Student: The target is a PaaR repeat-containing protein: MPAVTLKGHMGSGHGCWPPRPNVEGESRFTVRGIPVHCQGHAWGAHTCPSIPETHASILAAGAPRFTVAGRQIGRIGDPVACGSTVAQGETRFTVGG
The starting antibody Fv is: VH: QVQLQESGPGLVKPSETLSLTCTVSGFFGEDYSWHWVRQAPGKGLEWLGVINYKGLTYYNTPFTSRLTISVDTSKNQFSLKLSSVTAADTAVYYCARKYLDGLDHWGQGTLVTVSS VL: EIVLTQSPDFQSVTPKEKVTITCRASQSVRYNLHWYQQKPDQSPKLLIKHAFLLHSGIPSRFSGSGSGTDFTLTINSLEAEDAATYYCQQDKDFPRTFGQGTKLEIK

Backbone model:
């Protein structure tokens, strides 16, 4: 079962855009005092050095059957809308599909 | 609040160069990209190209030989030159800003007519 | 180049009805699809980003859905002011491309 991802955890990057952290979580649900990151929550900006494109993003989907405040909870492997995937999570807390 | 304003001649003769400037009131930095989009009368939106604050560009394929987009960060301006124009280049030309996601601010647009 | 095909090209609609507009991409754009509204003689206005995220200041009667190649814009209770042309646009790849537009008119 994939680990739940938290605010500040890293994505994989995609293409020429490097890895960067998410920047938003659900304050009503925390793990070790850190908000969980959920569907629709923000990812920071990243810049490709070779083409004129900087973008932020959002978590596109999380666990289909586990929601927090109406949002699917994010996990390692879940898609970020820009093409990154969630690459970091809290290994003590896992949620299945 | 950012505002974008296109300026330039509204009439251009065939075979000459169409030249427009977009003046930006607001921030002009690395999180932004600056786009030109046009719309022929009664037609849809056509993306022309983009420039960032460092002057790095990307042009839509049909325009690669005729289009130049440039930036002057000291004046908060970016510009478009389209050479060898024909009647098919008659359109409303928009400048637009992308702040991270989507084209979130657009100029009013300026009609450029290509006619003898 | 990614081609976006909208359906329908034109729709005559009655206020308070639910309206659905579709956008199909020639190859996957994942979630990198945005919707714009353009009223007559006005500049386009960003409505929805990332296929489903409502842009700041846009009324909640607008919503978006889809991923990959098939996307939908929905207006849940049409108001007269929603008469406009709607465009989808992808920024997954360069060049950026727009759909051909869908014009909504009030009956």
């Amino acid at each position: 079962m994939p680990a739940v991802t938290l605010k500040g955890h890293m994505g994989s990057g995609h293409g020429c855009w490097p890895p960067r952290p998410n920047v938003e979580g659900e304050s009503r649900f925390t793990v070790r005092g850190i908000p969980v990151h959920c569907q629709g929550h923000a990812w920071g900006a990243h810049t490709c050095p070779s083409i004129p494109e900087t973008h932020a993003s959002i978590l596109a989907a999380g666990a289909p059957r586990f929601t927090v405040a109406g949002r699917q909870i994010g996990r390692i492997g879940d898609p970020v809308a820009c093409g990154s995937t969630v690459a970091q999570g809290e290994t003590r807390f896992t949620v299945g599909g | 609040q950012v505002q974008l304003q296109e300026s330039g001649p509204g009439l251009v003769k065939p075979s000459e160069t169409l030249s427009l400037t977009c003046t930006v009131s607001g921030f002009f930095g690395e999180d932004y990209s600056w786009h030109w989009v046009r719309q022929a009368p009664g037609k849809g939106l056509e993306w022309l190209g983009v420039i960032n604050y460092k002057g790095l560009t990307y042009y839509n394929t049909p325009f690669t030989s005729r289009l130049t987009i440039s930036v002057d960060t000291s004046k908060n301006q970016f510009s478009l030159k389209l050479s060898s124009v024909t009647a098919a280049d008659t359109a409303v030309y928009y400048c637009a800003r992308k702040y991270l996601d989507g084209l979130d601010h657009w100029g009013q647009g300026t009609l450029v007519t290509v006619s003898s | 180049e990614i081609v976006l095909t909208q359906s329908p090209d034109f729709q005559s609609v009655t206020p308070k009805e639910k309206v659905t507009i579709t956008c199909r991409a020639s190859q996957s754009v994942r979630y990198n699809l945005h919707w714009y509204q353009q009223k007559p003689d006005q500049s386009p206005k960003l409505l929805i980003k990332h296929a489903f995220l409502l842009h700041s200041g846009i009324p909640s009667r607008f919503s978006g859905s889809g991923s990959g190649t098939d996307f939908t814009l929905t207006i849940n209770s049409l108001e007269a002011e929603d008469a406009a042309t709607y465009y989808c646009q992808q920024d997954k790849d360069f060049p950026r491309t727009f759909g051909q537009g869908t014009k909504l008119e009030i009956k």
Where do they meet?

Tutor: Every structure and outcome here is predicted, not measured. H: and L: mark the antibody's heavy and light chains, each numbered sequentially; target residues have no prefix. CDR-H2 and L:Phe94 rest against Ile51 and Pro52 in a target loop, while H:Lys98 and L:Arg96 form salt bridges with Glu53. CDR-L2 covers Ile58 on a strand, and CDR-L1 reaches Ala60 and the Ala81 loop.

Student: What does H:D31V do?

Tutor: Predicted binding is about the same, so the parent sequence stays. In CDR-H1, aspartate grazes Thr54, and valine only brushes Ala45 and Thr54.

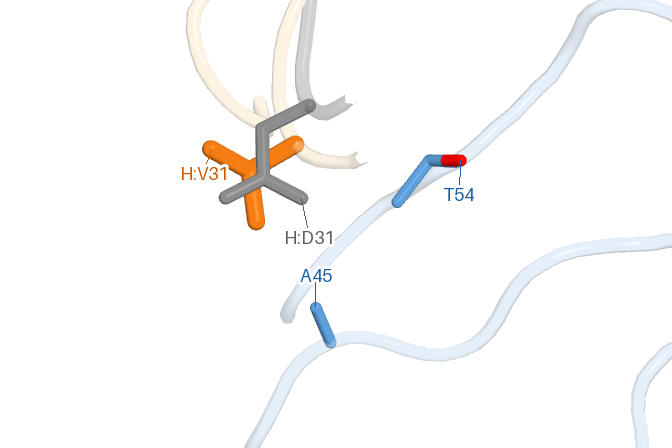
H:D31V near Ala45 and Thr54, with the old side chain gray, the new one orange and target residues blue. Dashes in these pictures mark polar contacts in a single prediction; a bond that most other predictions lack is treated as absent in the text.

Student: And H:D101T/L:R30T?

Tutor: This mutant is superior by the score and becomes the parent sequence. In CDR-L1, L:Arg30 hydrogen-bonds to the Cys82 backbone and touches Gly83; threonine bonds to the Ala81 backbone instead, as L:Asn32 now does too. In CDR-H3, H:Asp101 skims His55 through Ser57, and threonine only Ala56. Elsewhere, L:His50 gains Ser57, L:Tyr31 loses Ala81, and L:Asp91 no longer sits close to the like-charged Glu53. A shorter polar residue may suit the Ala81 loop, but neither mutation is isolated.

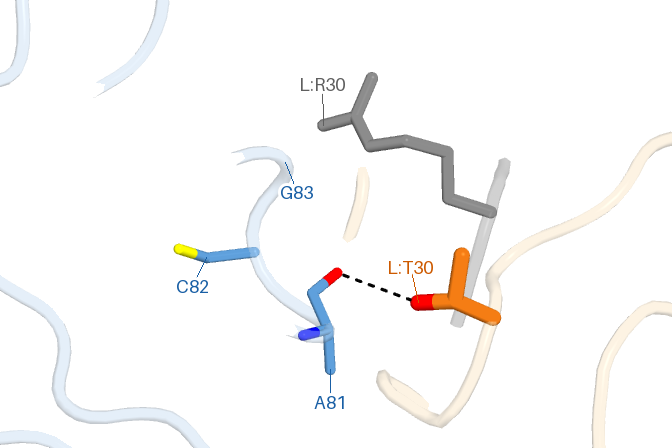
L:R30T beside Ala81, Cys82 and Gly83.

Student: What about L:L53A in CDR-L2?

Tutor: It is predicted to impair binding, so leucine stays. Either residue only grazes Ile58, and the mutant even gains packing elsewhere, on Ile51 and Ala81. The contacts don't explain the loss.

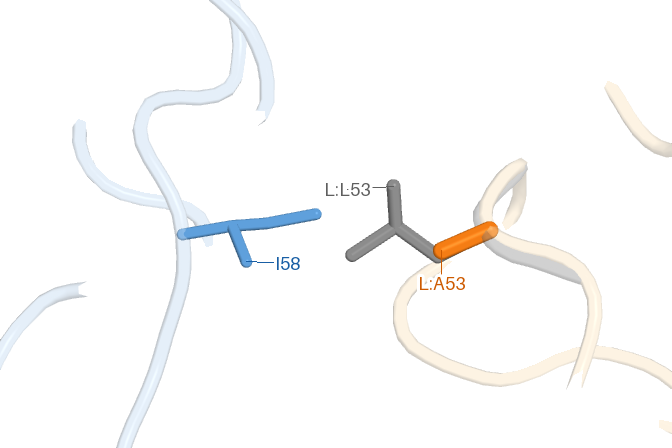
L:L53A near Ile58, with the old binder laid onto the new pose.

Student: What does H:D31V do in the current parent sequence?

Tutor: Now it is predicted to improve binding, and it is kept. Aspartate brushes Ala45 and Thr54, valine just Thr54, which offers no clear reason. The effect apparently depends on the surrounding sequence.

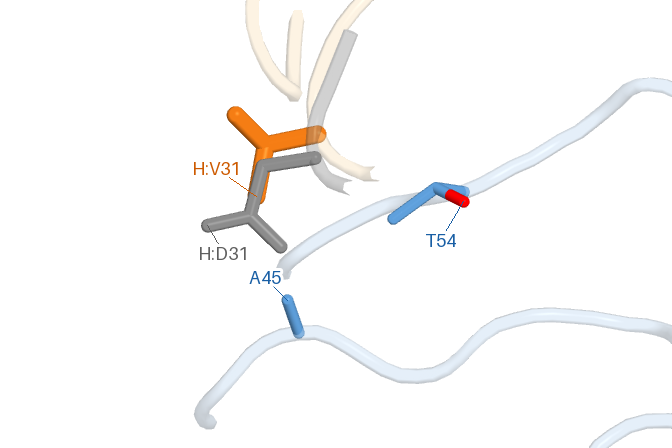
H:D31V with Ala45 and Thr54.

Student: How does H:Y32Q/L:T30N fare?

Tutor: It is inferior by the score and is dropped. Neither residue at H:32 in CDR-H1 holds a steady contact. L:Asn30 lacks threonine's hydrogen bond to Ala81, merely skimming that loop. Despite new packing on Thr54 and Ala81, H:Glu30 loses its hydrogen bond to Thr47 and L:Tyr31 leaves Ile58. The lost bonds may be the cost.

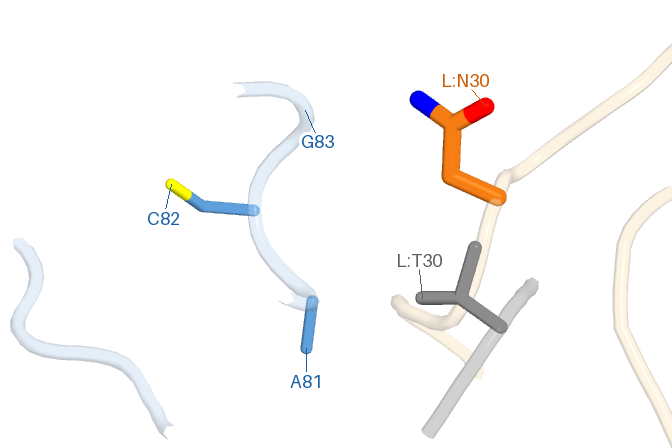
L:T30N beside Ala81, Cys82 and Gly83.

Student: And H:Y58M in CDR-H2?

Tutor: Predicted binding improves, and methionine is carried forward. Both side chains lie against Pro52. Perhaps flexible, nonpolar methionine fits the proline ring better than rigid tyrosine does.

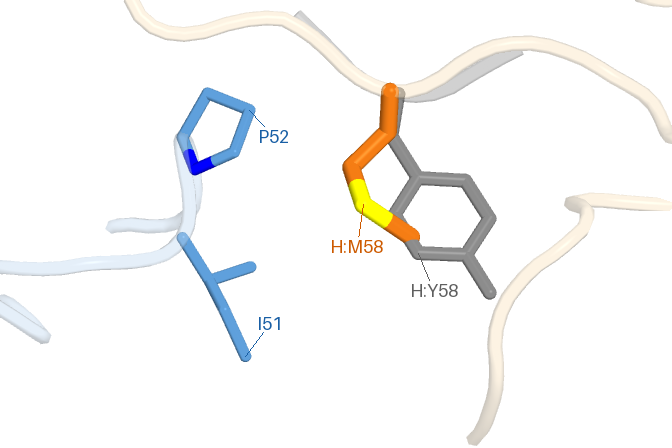
H:Y58M beside Ile51 and Pro52.

Student: What about H:N52V/H:L56Y in the same CDR?

Tutor: That mutant is far inferior by the score and is discarded. In the parent sequence, H:Asn52 touches Pro52, and H:Leu56 touches Ser50 and Pro52. The mutant cannot be placed reliably, so its contacts are unknown. Added branching and bulk might crowd the target loop.

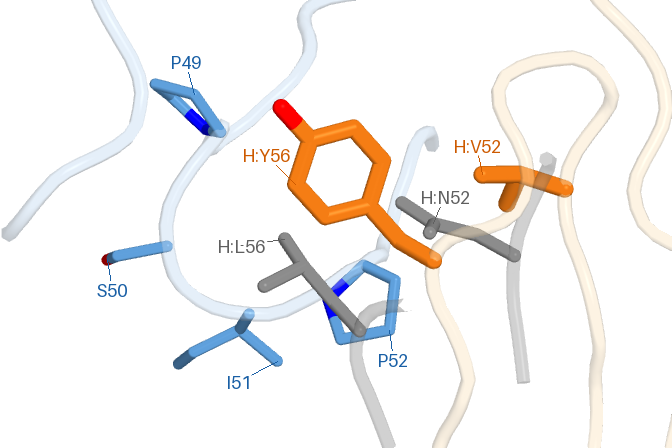
H:N52V/H:L56Y with the loop from Pro49 to Pro52.

Student: And H:L56V/L:N32I?

Tutor: It is predicted to impair binding greatly, so neither mutation stays. Valine keeps Pro52 but trades Ser50 for Ile51. In CDR-L1, isoleucine rests on Ala81, but its side chain cannot make asparagine's hydrogen bond to that backbone. This loss is a plausible cause, though the shorter H:56 may also matter.

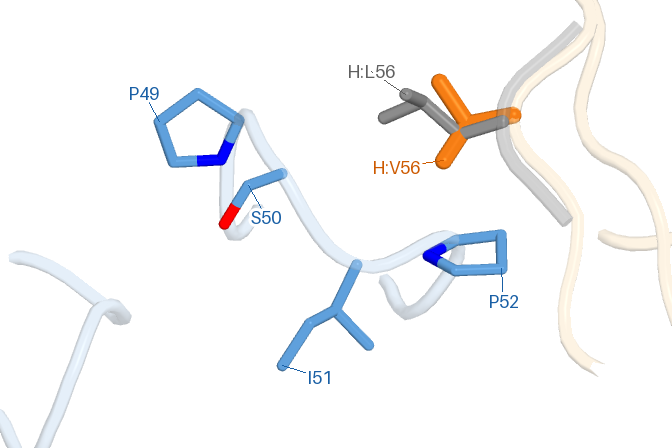
H:L56V beside Ser50, Ile51 and Pro52.

Student: What happens with H:L103I/L:D91T?

Tutor: By the score it is superior, giving a new parent sequence. H:103 in CDR-H3 has no steady target contact before or after. L:Asp91 in CDR-L3 is again close to Glu53 in the outgoing parent sequence, whereas neutral threonine makes no lasting contact. Relief of charge repulsion is a reasonable inference, although the mutations aren't separated.

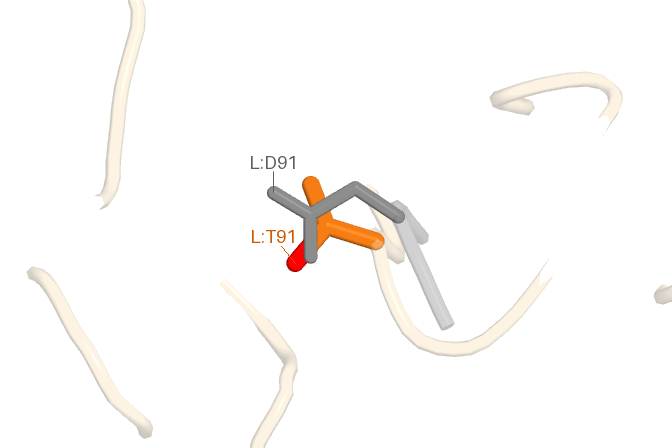
L:D91T, with no target residue close enough to draw.

Student: How about H:K98F/L:F94Y?

Tutor: This pair is predicted to impair binding and is set aside. H:Lys98 in CDR-H3 pairs with Glu53 and hydrogen-bonds to the Thr54 backbone; phenylalanine only grazes Thr54. In CDR-L3, tyrosine retains L:Phe94's packing on Ile51 and Glu53 and adds a hydrogen bond to Glu53. H:Leu100 also gains contacts with His55 and Ala56, but these additions seem not to replace the salt bridge.

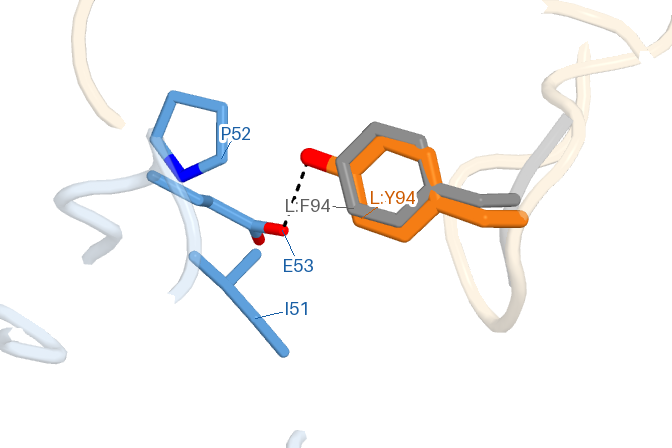
L:F94Y beside Ile51, Pro52 and Glu53.

Student: And L:L53A/L:F94Y?

Tutor: It scores as inferior, and the parent sequence stands. Alanine gives up leucine's faint touch on Ile58. Tyrosine again bonds to Glu53, but H:Lys98 loses its salt bridge and H:Val50 comes off Pro52. The hydroxyl may disturb the arrangement around Glu53, though L:L53A is already unfavorable alone.

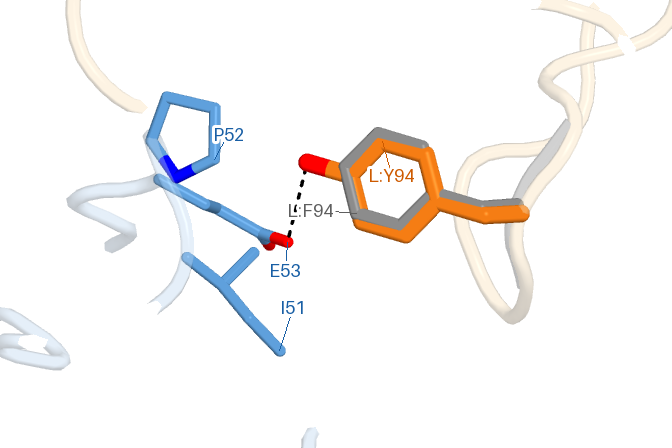
L:F94Y with Ile51, Pro52 and Glu53.

Student: What does H:K98F/H:L100V do?

Tutor: Predicted binding is impaired, so both CDR-H3 mutations are dropped. Like leucine, valine touches Ala56, and it adds His55 packing and a backbone-to-backbone hydrogen bond with Ala56. But phenylalanine forfeits lysine's bonds to Glu53 and Thr54, and H:Val50 loses Pro52. Both mutants lacking this lysine fall behind, suggesting that its charge matters.

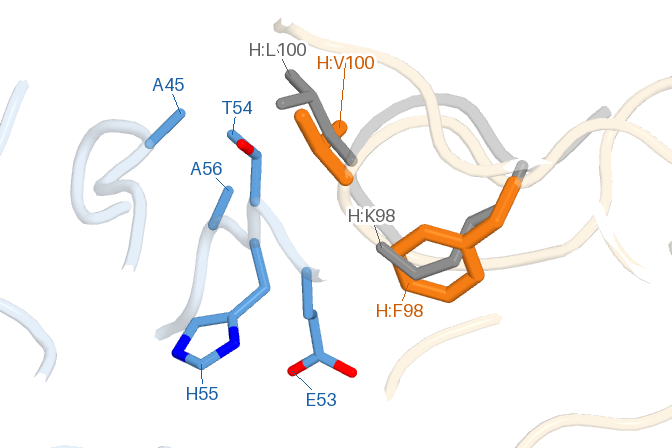
H:K98F/H:L100V with Glu53, Thr54, His55 and Ala56.

Student: And H:N52R/L:R96K?

Tutor: A large impairment of binding is predicted, and the mutant is rejected. H:Asn52's contact with Pro52 and the salt bridge from L:Arg96 in CDR-L3 to Glu53 are at stake, but the new pose is too uncertain to read. Arginine may be too large at H:52, or lysine may not reproduce arginine's reach and geometry at L:96.

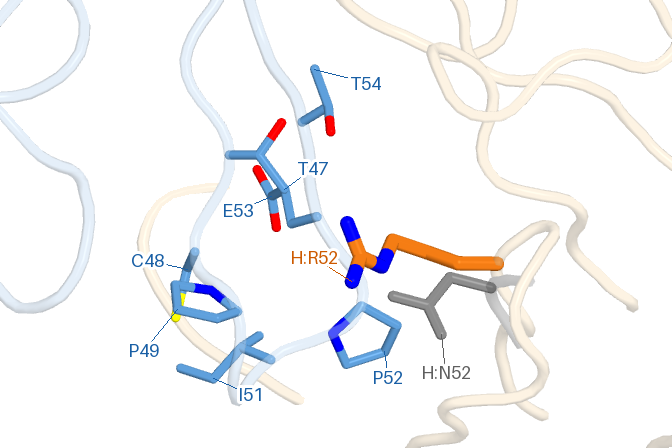
H:N52R with nearby target residues, including Ile51, Pro52 and Glu53.

Student: What about H:Y32D/L:F94Y?

Tutor: It is inferior by the score and isn't kept. H:32 still has no steady contact. L:Tyr94 bonds to Glu53 but lacks phenylalanine's packing on Ile51. Although H:Val31 settles against Thr54, H:Glu30 loses its hydrogen bonds to Thr47 and Thr54. Both replacements of H:Tyr32 coincide with losses at H:Glu30, so that tyrosine may support CDR-H1's shape.

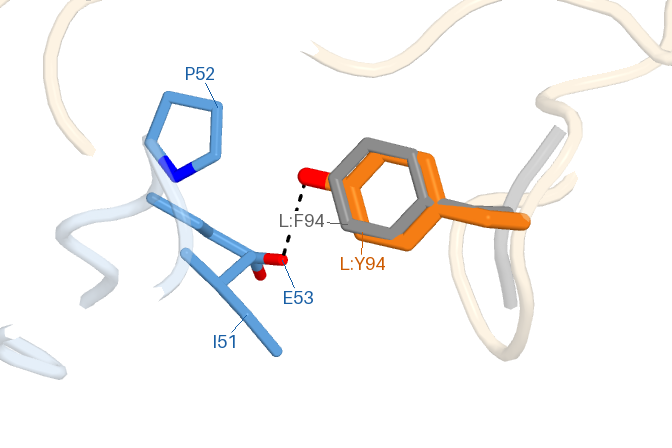
L:F94Y near Ile51, Pro52 and Glu53.

Student: And H:V31L/H:M58Y?

Tutor: The pair is predicted to impair binding, leaving the parent sequence unchanged. Leucine brushes Ala45 as well as the Thr54 that valine grazes. Tyrosine, like methionine, lies on Pro52, while L:Tyr31 loses a hydrogen bond to Gln39. This fits the earlier preference for methionine, though leucine may contribute.

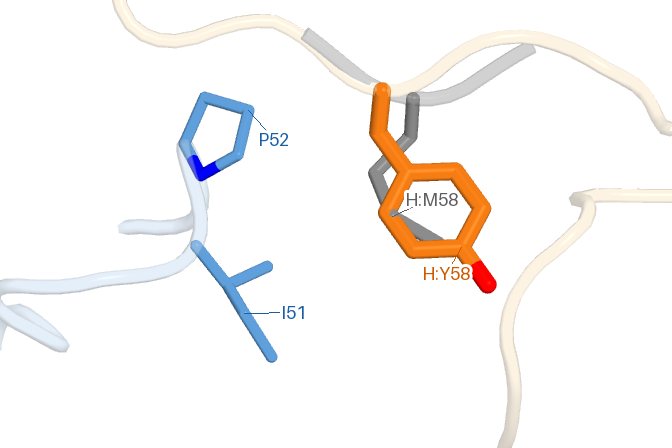
H:M58Y beside Ile51 and Pro52.

Student: Which design is best overall?

Tutor: The one carrying H:D31V/H:Y58M/H:D101T/H:L103I/L:R30T/L:D91T. It is far superior to the start by the score, with a confidently predicted interface. Its sequence is: VH: QVQLQESGPGLVKPSETLSLTCTVSGFFGEVYSWHWVRQAPGKGLEWLGVINYKGLTMYNTPFTSRLTISVDTSKNQFSLKLSSVTAADTAVYYCARKYLTGIDHWGQGTLVTVSS VL: EIVLTQSPDFQSVTPKEKVTITCRASQSVTYNLHWYQQKPDQSPKLLIKHAFLLHSGIPSRFSGSGSGTDFTLTINSLEAEDAATYYCQQTKDFPRTFGQGTKLEIK

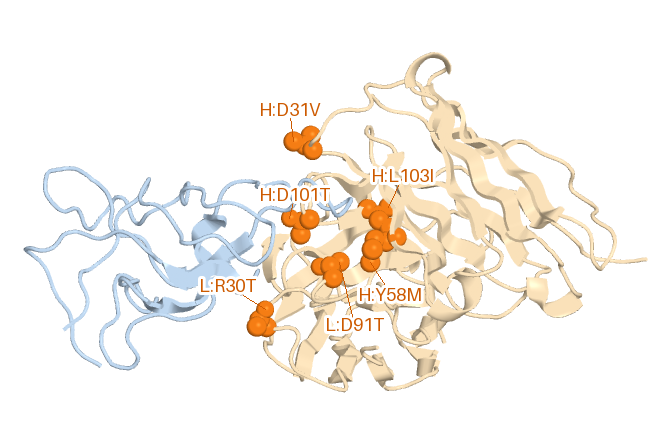
The final complex, with the target pale blue, the binder pale orange and side chains that differ from the start as orange spheres.

Student: So what does this target want from a binder?

Tutor: The predictions favor positive partners for Glu53, namely H:Lys98 and L:Arg96, with a neutral residue at nearby L:91. Around Ile51 and Pro52 they favor a mostly nonpolar surface of H:Val50, H:Asn52, H:Leu56, H:Met58 and L:Phe94. Small polar side chains at L:30 and L:32 hydrogen-bond to the Ala81 backbone, the rings of L:Tyr31, L:His50 and L:Phe52 cover Ile58, and H:Glu30 bonds to Thr47 and Thr54. Valine at H:31 and leucine at L:53 are preferred despite their faint contacts.

On the less certain evidence of paired mutations, the predictions argue against replacing either salt-bridge partner, reshaping H:52 or H:56, removing H:Tyr32, placing tyrosine at L:94, or giving up the hydrogen bonds to Ala81.